# Nanobody designs against a bacterial lumazine-binding protein

A methionine at the very start of the chain marked one edge of the site on this bacterial lumazine-binding protein. From there the site ran along two helices to a neighboring loop and strand. The structures and binding effects described here were all computed, and only experiments could confirm them.

Target sequence: MTEREQVLAVVQGYFDALYNGSVEGFRAIFHPQAQLFTAEGGNEAALDFESYMQRVAGRVAPASRNDQRFDEVVSATIASPTTAHVRVKDALAPNHFVDELLLVKFADGWKIVCKAYAYNNAARAG

Starting nanobody: QVQLVETGGGLVQAGGSLRLSCAASGSVSSILVIGWFRQAPGKEREFVATIFWLFGSTYYADSVKGRFTISRDNGKNMVYLQMHSLKPEDTAIYYCAALLKAGGGSSSSNTYWGQGTQVTVSS

Structure prediction before any mutation:
């Protein structure tokens, strides 16, 4: 597998972990020191990975309601042999998001080290 | 360490069907995704389909959507590629490949490949 293919496989795991509300799924693909940020519309958050896992565990998974998936890779850049950026769209109904994912290749594989996200509900509101 | 063995390749006429199998053994609990790639003579190896080990979600190359189906037998560590409506351009060596979770492979590689199986589609 090329580096791009490996990175996109990690992002596939991200979409699945999100849809299934799976802490196990996220732990397989995030660095344990990963950080998550948003500031749009006064909804500021800065979460370490374990705080993010508490949110995941505390919410109803989209899969349990059979929600429609809106997973999309908007762009993927392999910036160096060990760094990548992937912009994605996804949904946690009724909300739609754009996520900026930063990835680093460690000795044992690629991991997401940062997620910066914003609401993208205009596509839904029409 | 993961070992992958492909079977089910062969000669088939255009419009025909074929089912490829990939048997995974070793540290199979370490698999993140597993899938199929193919290489035609004189071409680079290309993505065909993947299945996420934990949840079974699937992804396909545009060239095979609607014709190929990847699936997994959860109890047997088997992954299948069901191919329908085969075309001469599907002629290639088909490889099973697995990408392991972080901490599941050696420090020198987290991707494992089978030896490949030949699919030939005659007109």
């Amino acid at each position: 597998m090329t580096e791009r293919e490996q990175v996109l496989a990690v992002v596939q795991g991200y979409f699945d972990a999100l849809y299934n509300g799976s802490v196990e799924g996220f732990r397989a693909i995030f660095h344990p020191q990963a950080q998550l940020f948003t500031a749009e519309g006064g909804n500021e958050a800065a979460l370490d990975f374990e705080s993010y896992m508490q949110r995941v565990a505390g919410r109803v998974a989209p899969a349990s309601r059979n929600d429609q998936r809106f997973d999309e890779v908007v762009s993927a850049t392999i910036a160096s042999p060990t760094t990548a950026h992937v912009r994605v769209k996804d949904a946690l109904a009724p909300n739609h998001f754009v996520d900026e994912l930063l990835l680093v290749k460690f000795a044992d594989g690629w991991k997401i080290v940062c997620k910066a996200y914003a609401y993208n509900n205009a596509a839904r509101a029409g | 360490q993961v070992q992958l063995v492909e079977t089910g390749g062969g000669l088939v006429q255009a419009g025909g069907s074929l089912r490829l199998s990939c048997a995974a053994s070793g540290s199979v609990s370490s698999i993140l995704v597993i899938g199929w790639f193919r290489q035609a003579p004189g071409k680079e190896r290309e993505f065909v389909a993947t299945i996420f080990w934990l949840f079974g979600s699937t992804y396909y190359a545009d060239s095979v959507k609607g014709r190929f189906t990847i699936s997994r037998d959860n109890g047997k560590n088997m992954v299948y590629l069901q191919m329908h409506s085969l075309k001469p351009e599907d002629t290639a060596i088909y490889y099973c490949a697995a990408l392991l979770k972080a901490g599941g492979g050696s420090s020198s590689s987290n991707t494992y490949w089978g030896q490949g199986t030949q699919v030939t589609v005659s007109s």

Numbering runs sequentially along each chain, without an antibody scheme. All mutations were in the nanobody, and each design was compared with its parent sequence, the best design up to that point.

## Val33 to Asp and Thr111 to Ser

Val33 to Asp with Thr111 to Ser made predicted binding much weaker. Val33 in CDR1 had rested on target Ala9, and Thr111 in CDR3 on target Met1, but the mutant could not be placed reliably. Burying a charge beside alanine may have been costly, and serine also offered the methionine one methyl group less.

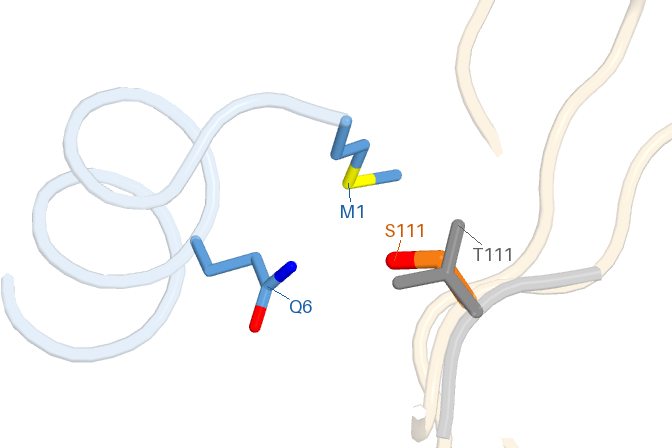
Thr111 to Ser, overlaid on the parent pose near target Met1 and Gln6, with the old side chain gray, the new one orange and target residues blue. Here and below, any dashes link polar atoms that lie close in one sampled model; the text follows the consensus of the predictions, so the two can differ.

## Leu99 to Trp and Asn110 to Gly

The design combining Leu99 to Trp and Asn110 to Gly, both in CDR3, was predicted to bind far worse. Leu99 had packed against target Met1 and Gln6, while Asn110 only grazed target Gln6, Asp108 and Gly109. No dependable pose emerged, perhaps because tryptophan was too bulky or glycine loosened the loop.

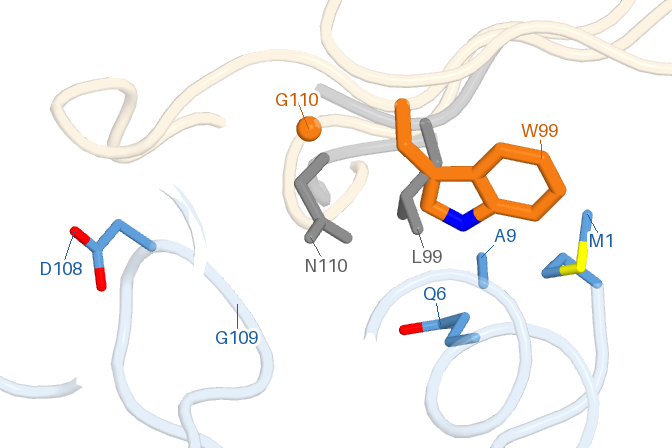
Leu99 to Trp and Asn110 to Gly with target Met1, Gln6, Ala9, Asp108 and Gly109.

## Leu54 to Pro and Thr111 to Glu

With Leu54 to Pro and Thr111 to Glu, predicted affinity was lower. Glu111 still lay against target Met1 and added hydrogen bonds to its backbone and to target Gln6. In CDR2, however, proline lost the contact that Leu54 had made with target Glu24. That loss, or proline's constraint on the backbone, may have outweighed the new bonds.

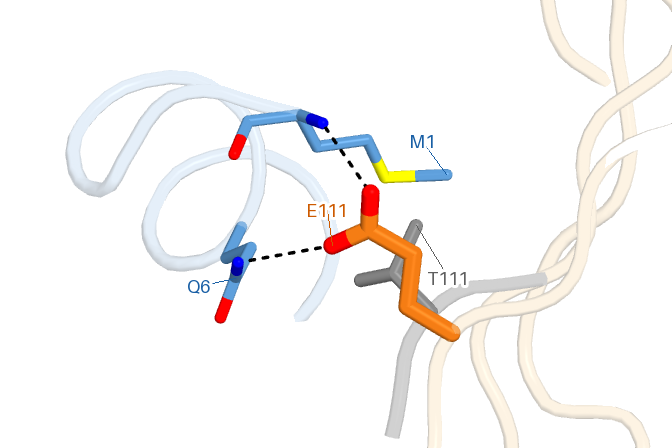
Thr111 to Glu beside target Met1 and Gln6.

## Phe55 to Ile and Ser107 to Tyr

Phe55 to Ile plus Ser107 to Tyr was computed to be strongly unfavorable. The Phe55 ring in CDR2 had covered target Asp16, Asn20, Ser22 and Gly25, whereas Ser107 in CDR3 only brushed target Ala107. The mutant's placement was uncertain, but a branched isoleucine plausibly could not cover the same patch as a flat ring.

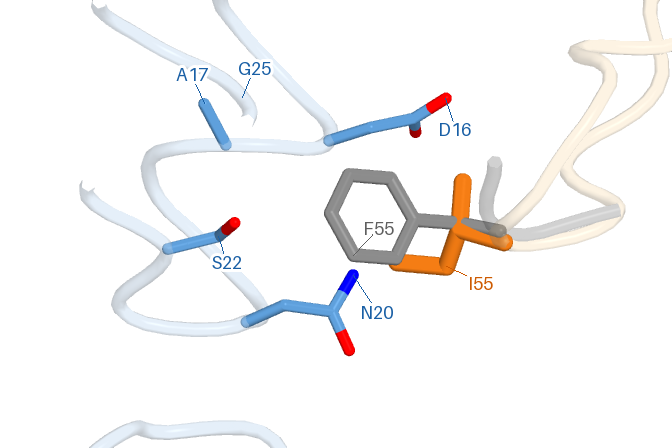
Phe55 to Ile, overlaid on the parent pose near target Asp16, Asn20, Ser22 and Gly25.

## Lys101 to Tyr and Ser108 to Gly

Predicted binding was stronger after Lys101 to Tyr and Ser108 to Gly in CDR3. Tyr101 kept the lysine's contact with target Ala28 and gained a hydrogen bond from its own backbone to target Lys111. Position 108 made no lasting contact before or after. The ring may have seated the loop better, though glycine's flexibility could also have helped. Both mutations entered the parent sequence.

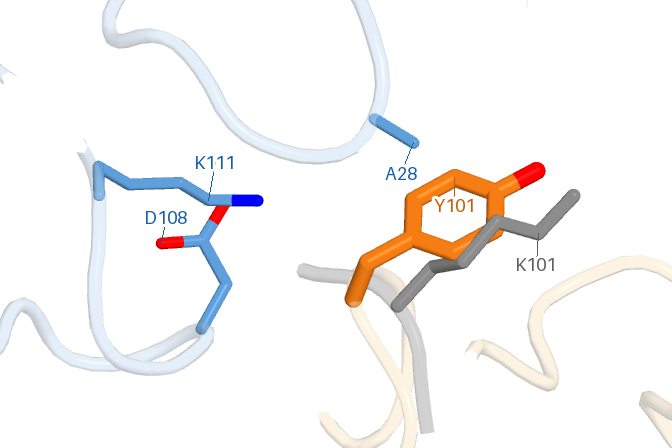
Lys101 to Tyr with target Ala28, Asp108 and Lys111.

## Gly108 to Tyr and Asn110 to His

Gly108 to Tyr together with Asn110 to His gave much lower predicted affinity. In the parent sequence, Asn110 now lay against target Asp108 and hydrogen-bonded to its backbone, while Gly108 had no steady partner. The mutant had no trustworthy pose. Histidine may have missed that bond, or tyrosine may have restricted the loop.

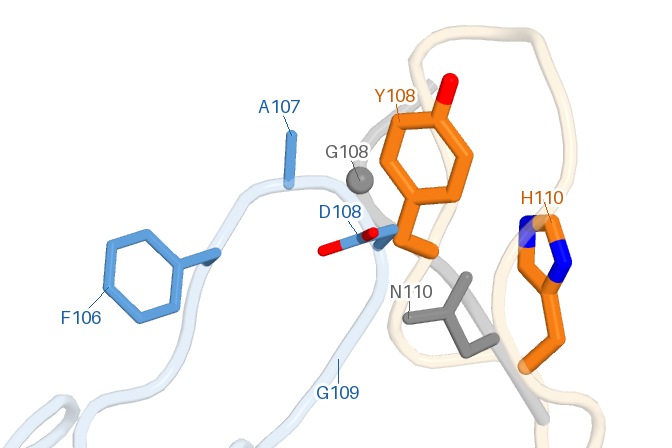
Gly108 to Tyr and Asn110 to His near target Phe106, Ala107, Asp108 and Gly109.

## Leu32 to Phe and Ala98 to Pro

Pairing Leu32 to Phe with Ala98 to Pro was computed to be highly unfavorable. Leu32 in CDR1 had nestled against target Val10 and Ile29, and Ala98 had scarcely reached target Met1. With no reliable complex to inspect, an oversized ring and a proline distorting the base of CDR3 were both possible causes.

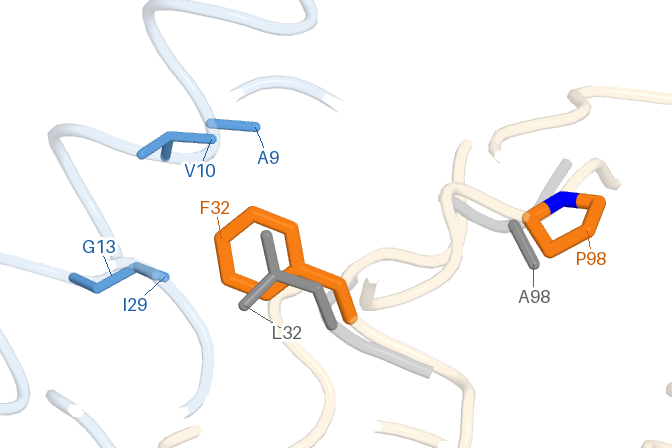
Leu32 to Phe and Ala98 to Pro with target Ala9, Val10, Gly13 and Ile29.

## Phe55 to Tyr and Leu99 to Lys

A design carrying Phe55 to Tyr and Leu99 to Lys was predicted to bind much worse. Phe55 had lain across target Asp16, Asn20 and Ser22, and Leu99 against target Met1 and Gln6. The mutant's position was unresolved. Each mutation put a polar group into a packing contact, where shedding water may have been expensive.

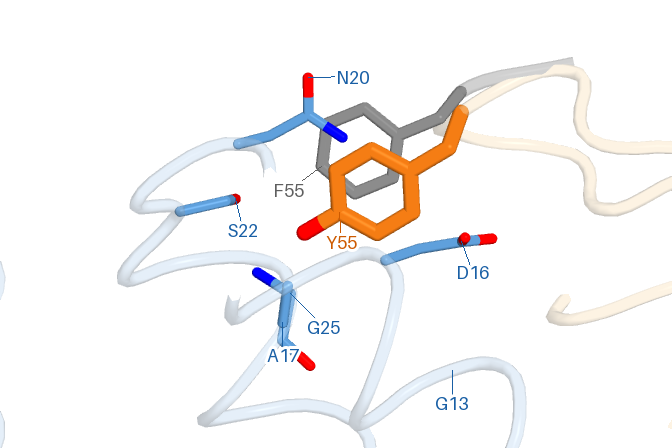
Phe55 to Tyr, overlaid on the parent pose near target Asp16, Asn20 and Ser22.

## Phe52 to Leu and Ser107 to Thr

Phe52 to Leu with Ser107 to Thr made predicted binding much stronger. In CDR2, Phe52 had touched target Ala9, Gln12 and Gly13, and leucine kept only the latter two. Neither residue at position 107 engaged the target consistently. The contacts did not explain the gain, although a smaller side chain may have fitted the helix more comfortably. Both mutations were carried forward.

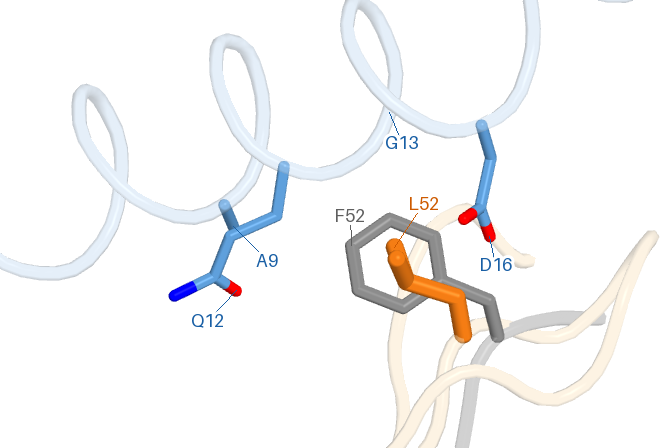
Leucine replacing Phe52 beside target Ala9, Gln12, Gly13 and Asp16.

## Leu32 to Met and Tyr101 to Ile

Predicted affinity was far lower with Leu32 to Met and Tyr101 to Ile. Met32 retained target Ala9 and Val10 but lost Ile29. Ile101 still met target Ala28, without the backbone hydrogen bond to target Lys111. Leu52 also lost target Gly13, and Asn110 no longer packed against target Asp108, suggesting a wider shift in the interface.

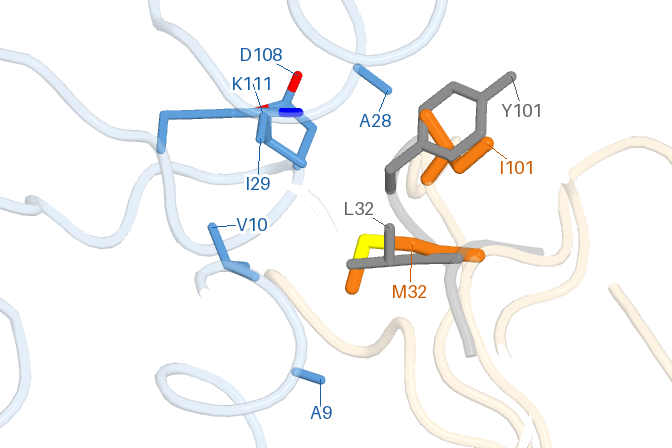
Leu32 to Met and Tyr101 to Ile with target Ala9, Val10, Ala28, Ile29 and Lys111.

## Leu32 to Lys and Leu54 to Asn

Leu32 to Lys and Leu54 to Asn were together computed to be very unfavorable. The leucines had packed against target Ala9, Val10 and Ile29, and against target Glu24, respectively. No convincing pose was found. A charge on the nonpolar patch under position 32 seemed the likelier problem, though the asparagine could have contributed.

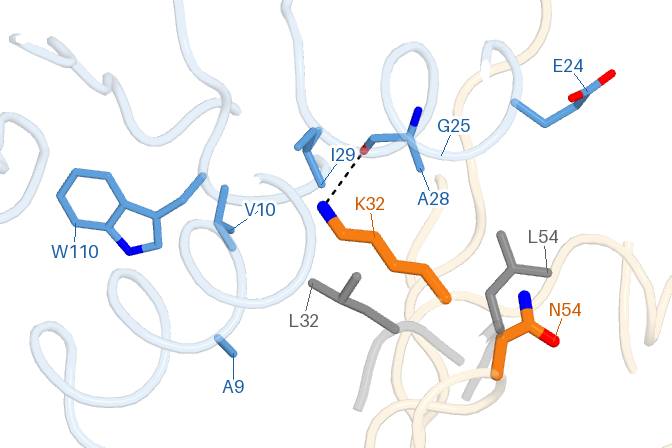
Leu32 to Lys and Leu54 to Asn with target Ala9, Val10, Glu24 and Ile29.

## Leu52 to Met and Tyr59 to Leu

The design with Leu52 to Met and Tyr59 to Leu, both in CDR2, was predicted to bind better. Met52 stayed against target Gln12 but left Gly13, and Leu59 gave up the tyrosine's contact with target Gln12. These losses did not account for the improvement; less crowding around the glutamine was one possibility. This design became the parent sequence.

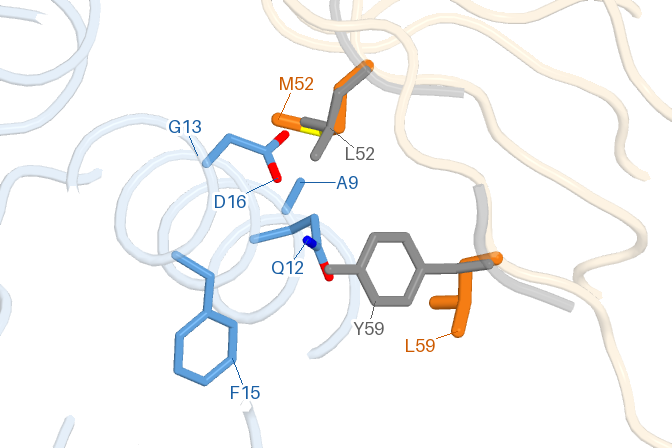
Leu52 to Met and Tyr59 to Leu near target Gln12, Gly13 and Asp16.

## Gly104 to Ala and Asn110 to Glu

After Gly104 to Ala and Asn110 to Glu in CDR3, predicted binding was far weaker. Asn110 had hydrogen-bonded to the backbone of target Ala107 and Asp108, and Gly104 had skimmed target Ala107. Neither replacement held a contact. Ala102 picked up target Asp108, but Leu32 lost target Val10 and Tyr101 lost its bond to target Lys111. Glutamate lacks asparagine's side-chain hydrogen-bond donor and may also have been repelled by the aspartate.

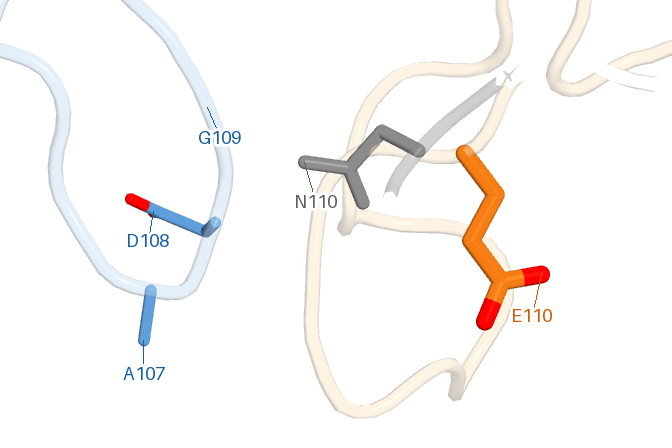
Asn110 to Glu beside target Ala107, Asp108 and Gly109.

## Met52 to Leu and Ser57 to Lys

Combining Met52 to Leu with Ser57 to Lys left predicted affinity much lower. Both original residues had touched target Gln12, and Ser57 in CDR2 had hydrogen-bonded to target Asp16. The mutant could not be positioned with confidence. Leu52 had worked earlier, albeit alongside Tyr59, so suspicion fell on lysine, which may have been too long to replace serine despite its complementary charge.

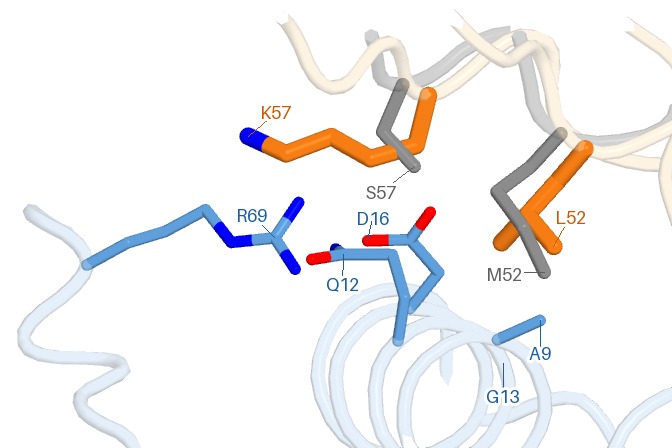
Met52 to Leu and Ser57 to Lys with target Gln12, Asp16 and Arg69.

## Met52 to Ala and Asn110 to Val

Met52 to Ala plus Asn110 to Val yielded a design predicted to bind far worse. Its pose was unreliable, so any explanation was tentative. Alanine was probably too short to replace methionine against target Gln12, and valine's side chain could not reproduce the hydrogen bonds to the backbone of target Ala107 and Asp108.

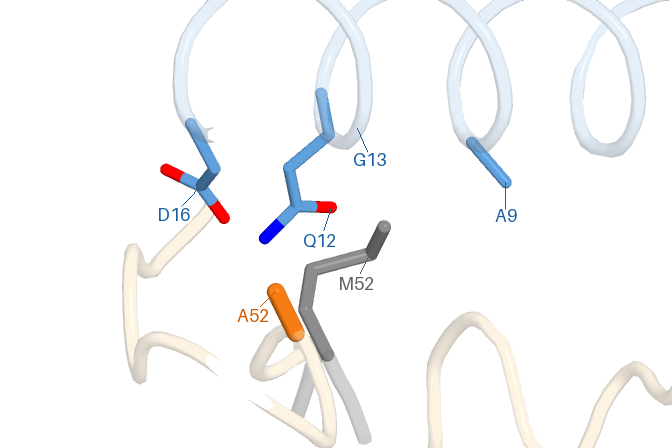
Met52 to Ala near target Ala9, Gln12, Gly13 and Asp16.

## Phe55 to Leu and Tyr101 to Arg

Phe55 to Leu with Tyr101 to Arg was computed to be markedly unfavorable. Leu55 reached target Asp16 and Asn20 but no longer Ser22. Arg101 kept target Ala28 and lost the backbone bond to target Lys111, possibly through repulsion between like charges. New contacts from Ala102 to target Asp108, Gly109 and Lys111 apparently did not compensate.

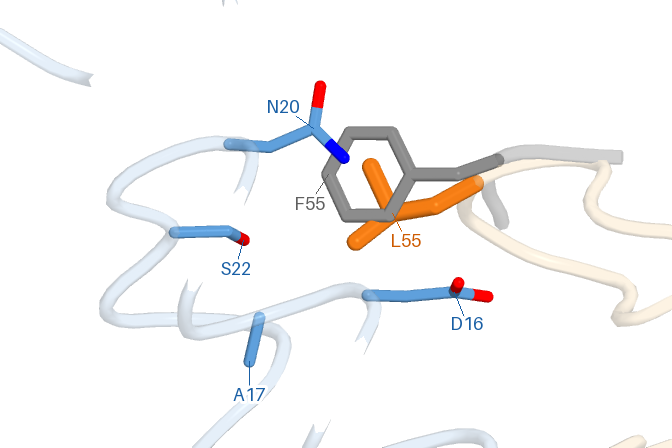
Phe55 to Leu with target Asp16, Ala17, Asn20 and Ser22.

## Met52 to Lys and Tyr101 to Asn

With Met52 to Lys and Tyr101 to Asn, predicted binding was much weaker. Met52 had rested on target Gln12, and Tyr101 had linked target Ala28 and Lys111. No clear binding arrangement was obtained. Lysine brought charge to a packing position, while asparagine may have been too small to stand in for the ring.

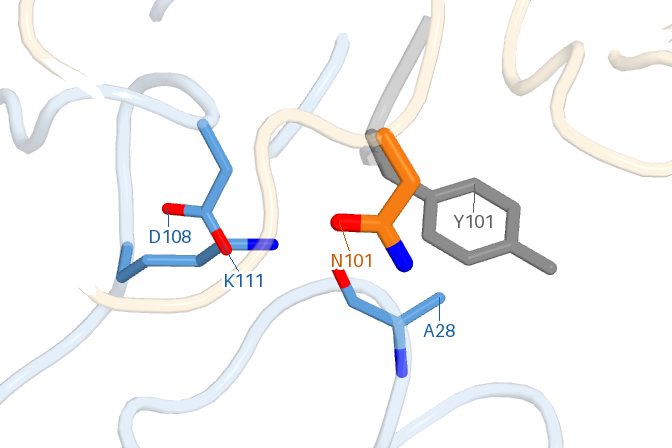
Tyr101 to Asn, overlaid on the parent pose near target Ala28, Asp108 and Lys111.

## The final design

The best design came from Leu52 to Met and Tyr59 to Leu. Relative to the start, it carried Phe52 to Met, Tyr59 to Leu, Lys101 to Tyr, Ser107 to Thr and Ser108 to Gly. It was predicted to bind far better than the starting nanobody, with a confidently modelled interface.

Final nanobody: QVQLVETGGGLVQAGGSLRLSCAASGSVSSILVIGWFRQAPGKEREFVATIMWLFGSTLYADSVKGRFTISRDNGKNMVYLQMHSLKPEDTAIYYCAALLYAGGGSTGSNTYWGQGTQVTVSS

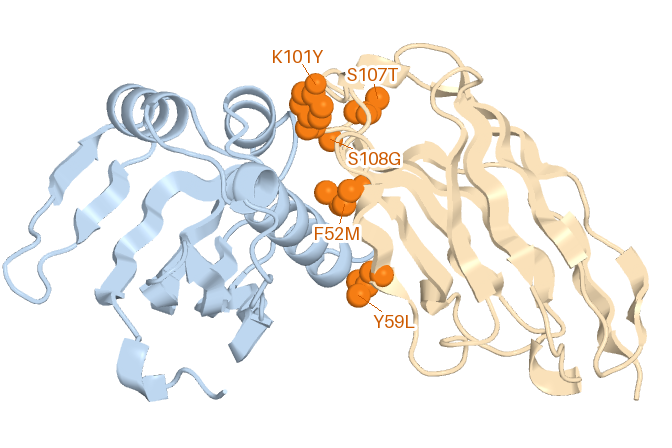
The final complex, with the target pale blue, the nanobody pale orange and side chains that differ from the start as orange spheres.

## What the predictions favored

Mutations always came in pairs, so individual preferences remained inferences. On the target helices, the predictions favored leucine at nanobody position 32 against Ala9, Val10 and Ile29, and phenylalanine at 55 across Asp16, Asn20 and Ser22. They also favored a medium-sized nonpolar residue at 52 against target Gln12, a small hydrogen-bonding serine at 57 for target Asp16, and Leu54 beside target Glu24. Nanobody Val33, Leu99, Thr111 and framework Phe37, which was never varied, gathered around target Met1.

At the target's loop and strand, the predictions favored nanobody Tyr101, lying on Ala28 with its backbone bonded to Lys111, and nanobody Asn110, bonded to the backbone of Ala107 and Asp108. Nanobody Leu59, Thr107 and Gly108 were retained without steady contacts of their own.

The changes to avoid, on these predictions, were charges at nanobody positions 32, 33, 52, 57 and 99, larger rings at 32 and 99, prolines at 54 and 98, and the replacements tried for Phe55, Tyr101 and Asn110. Extra contacts alone were a poor guide, and the predictions seemed to favor side chains that fitted the helices while preserving the hydrogen bonds around them.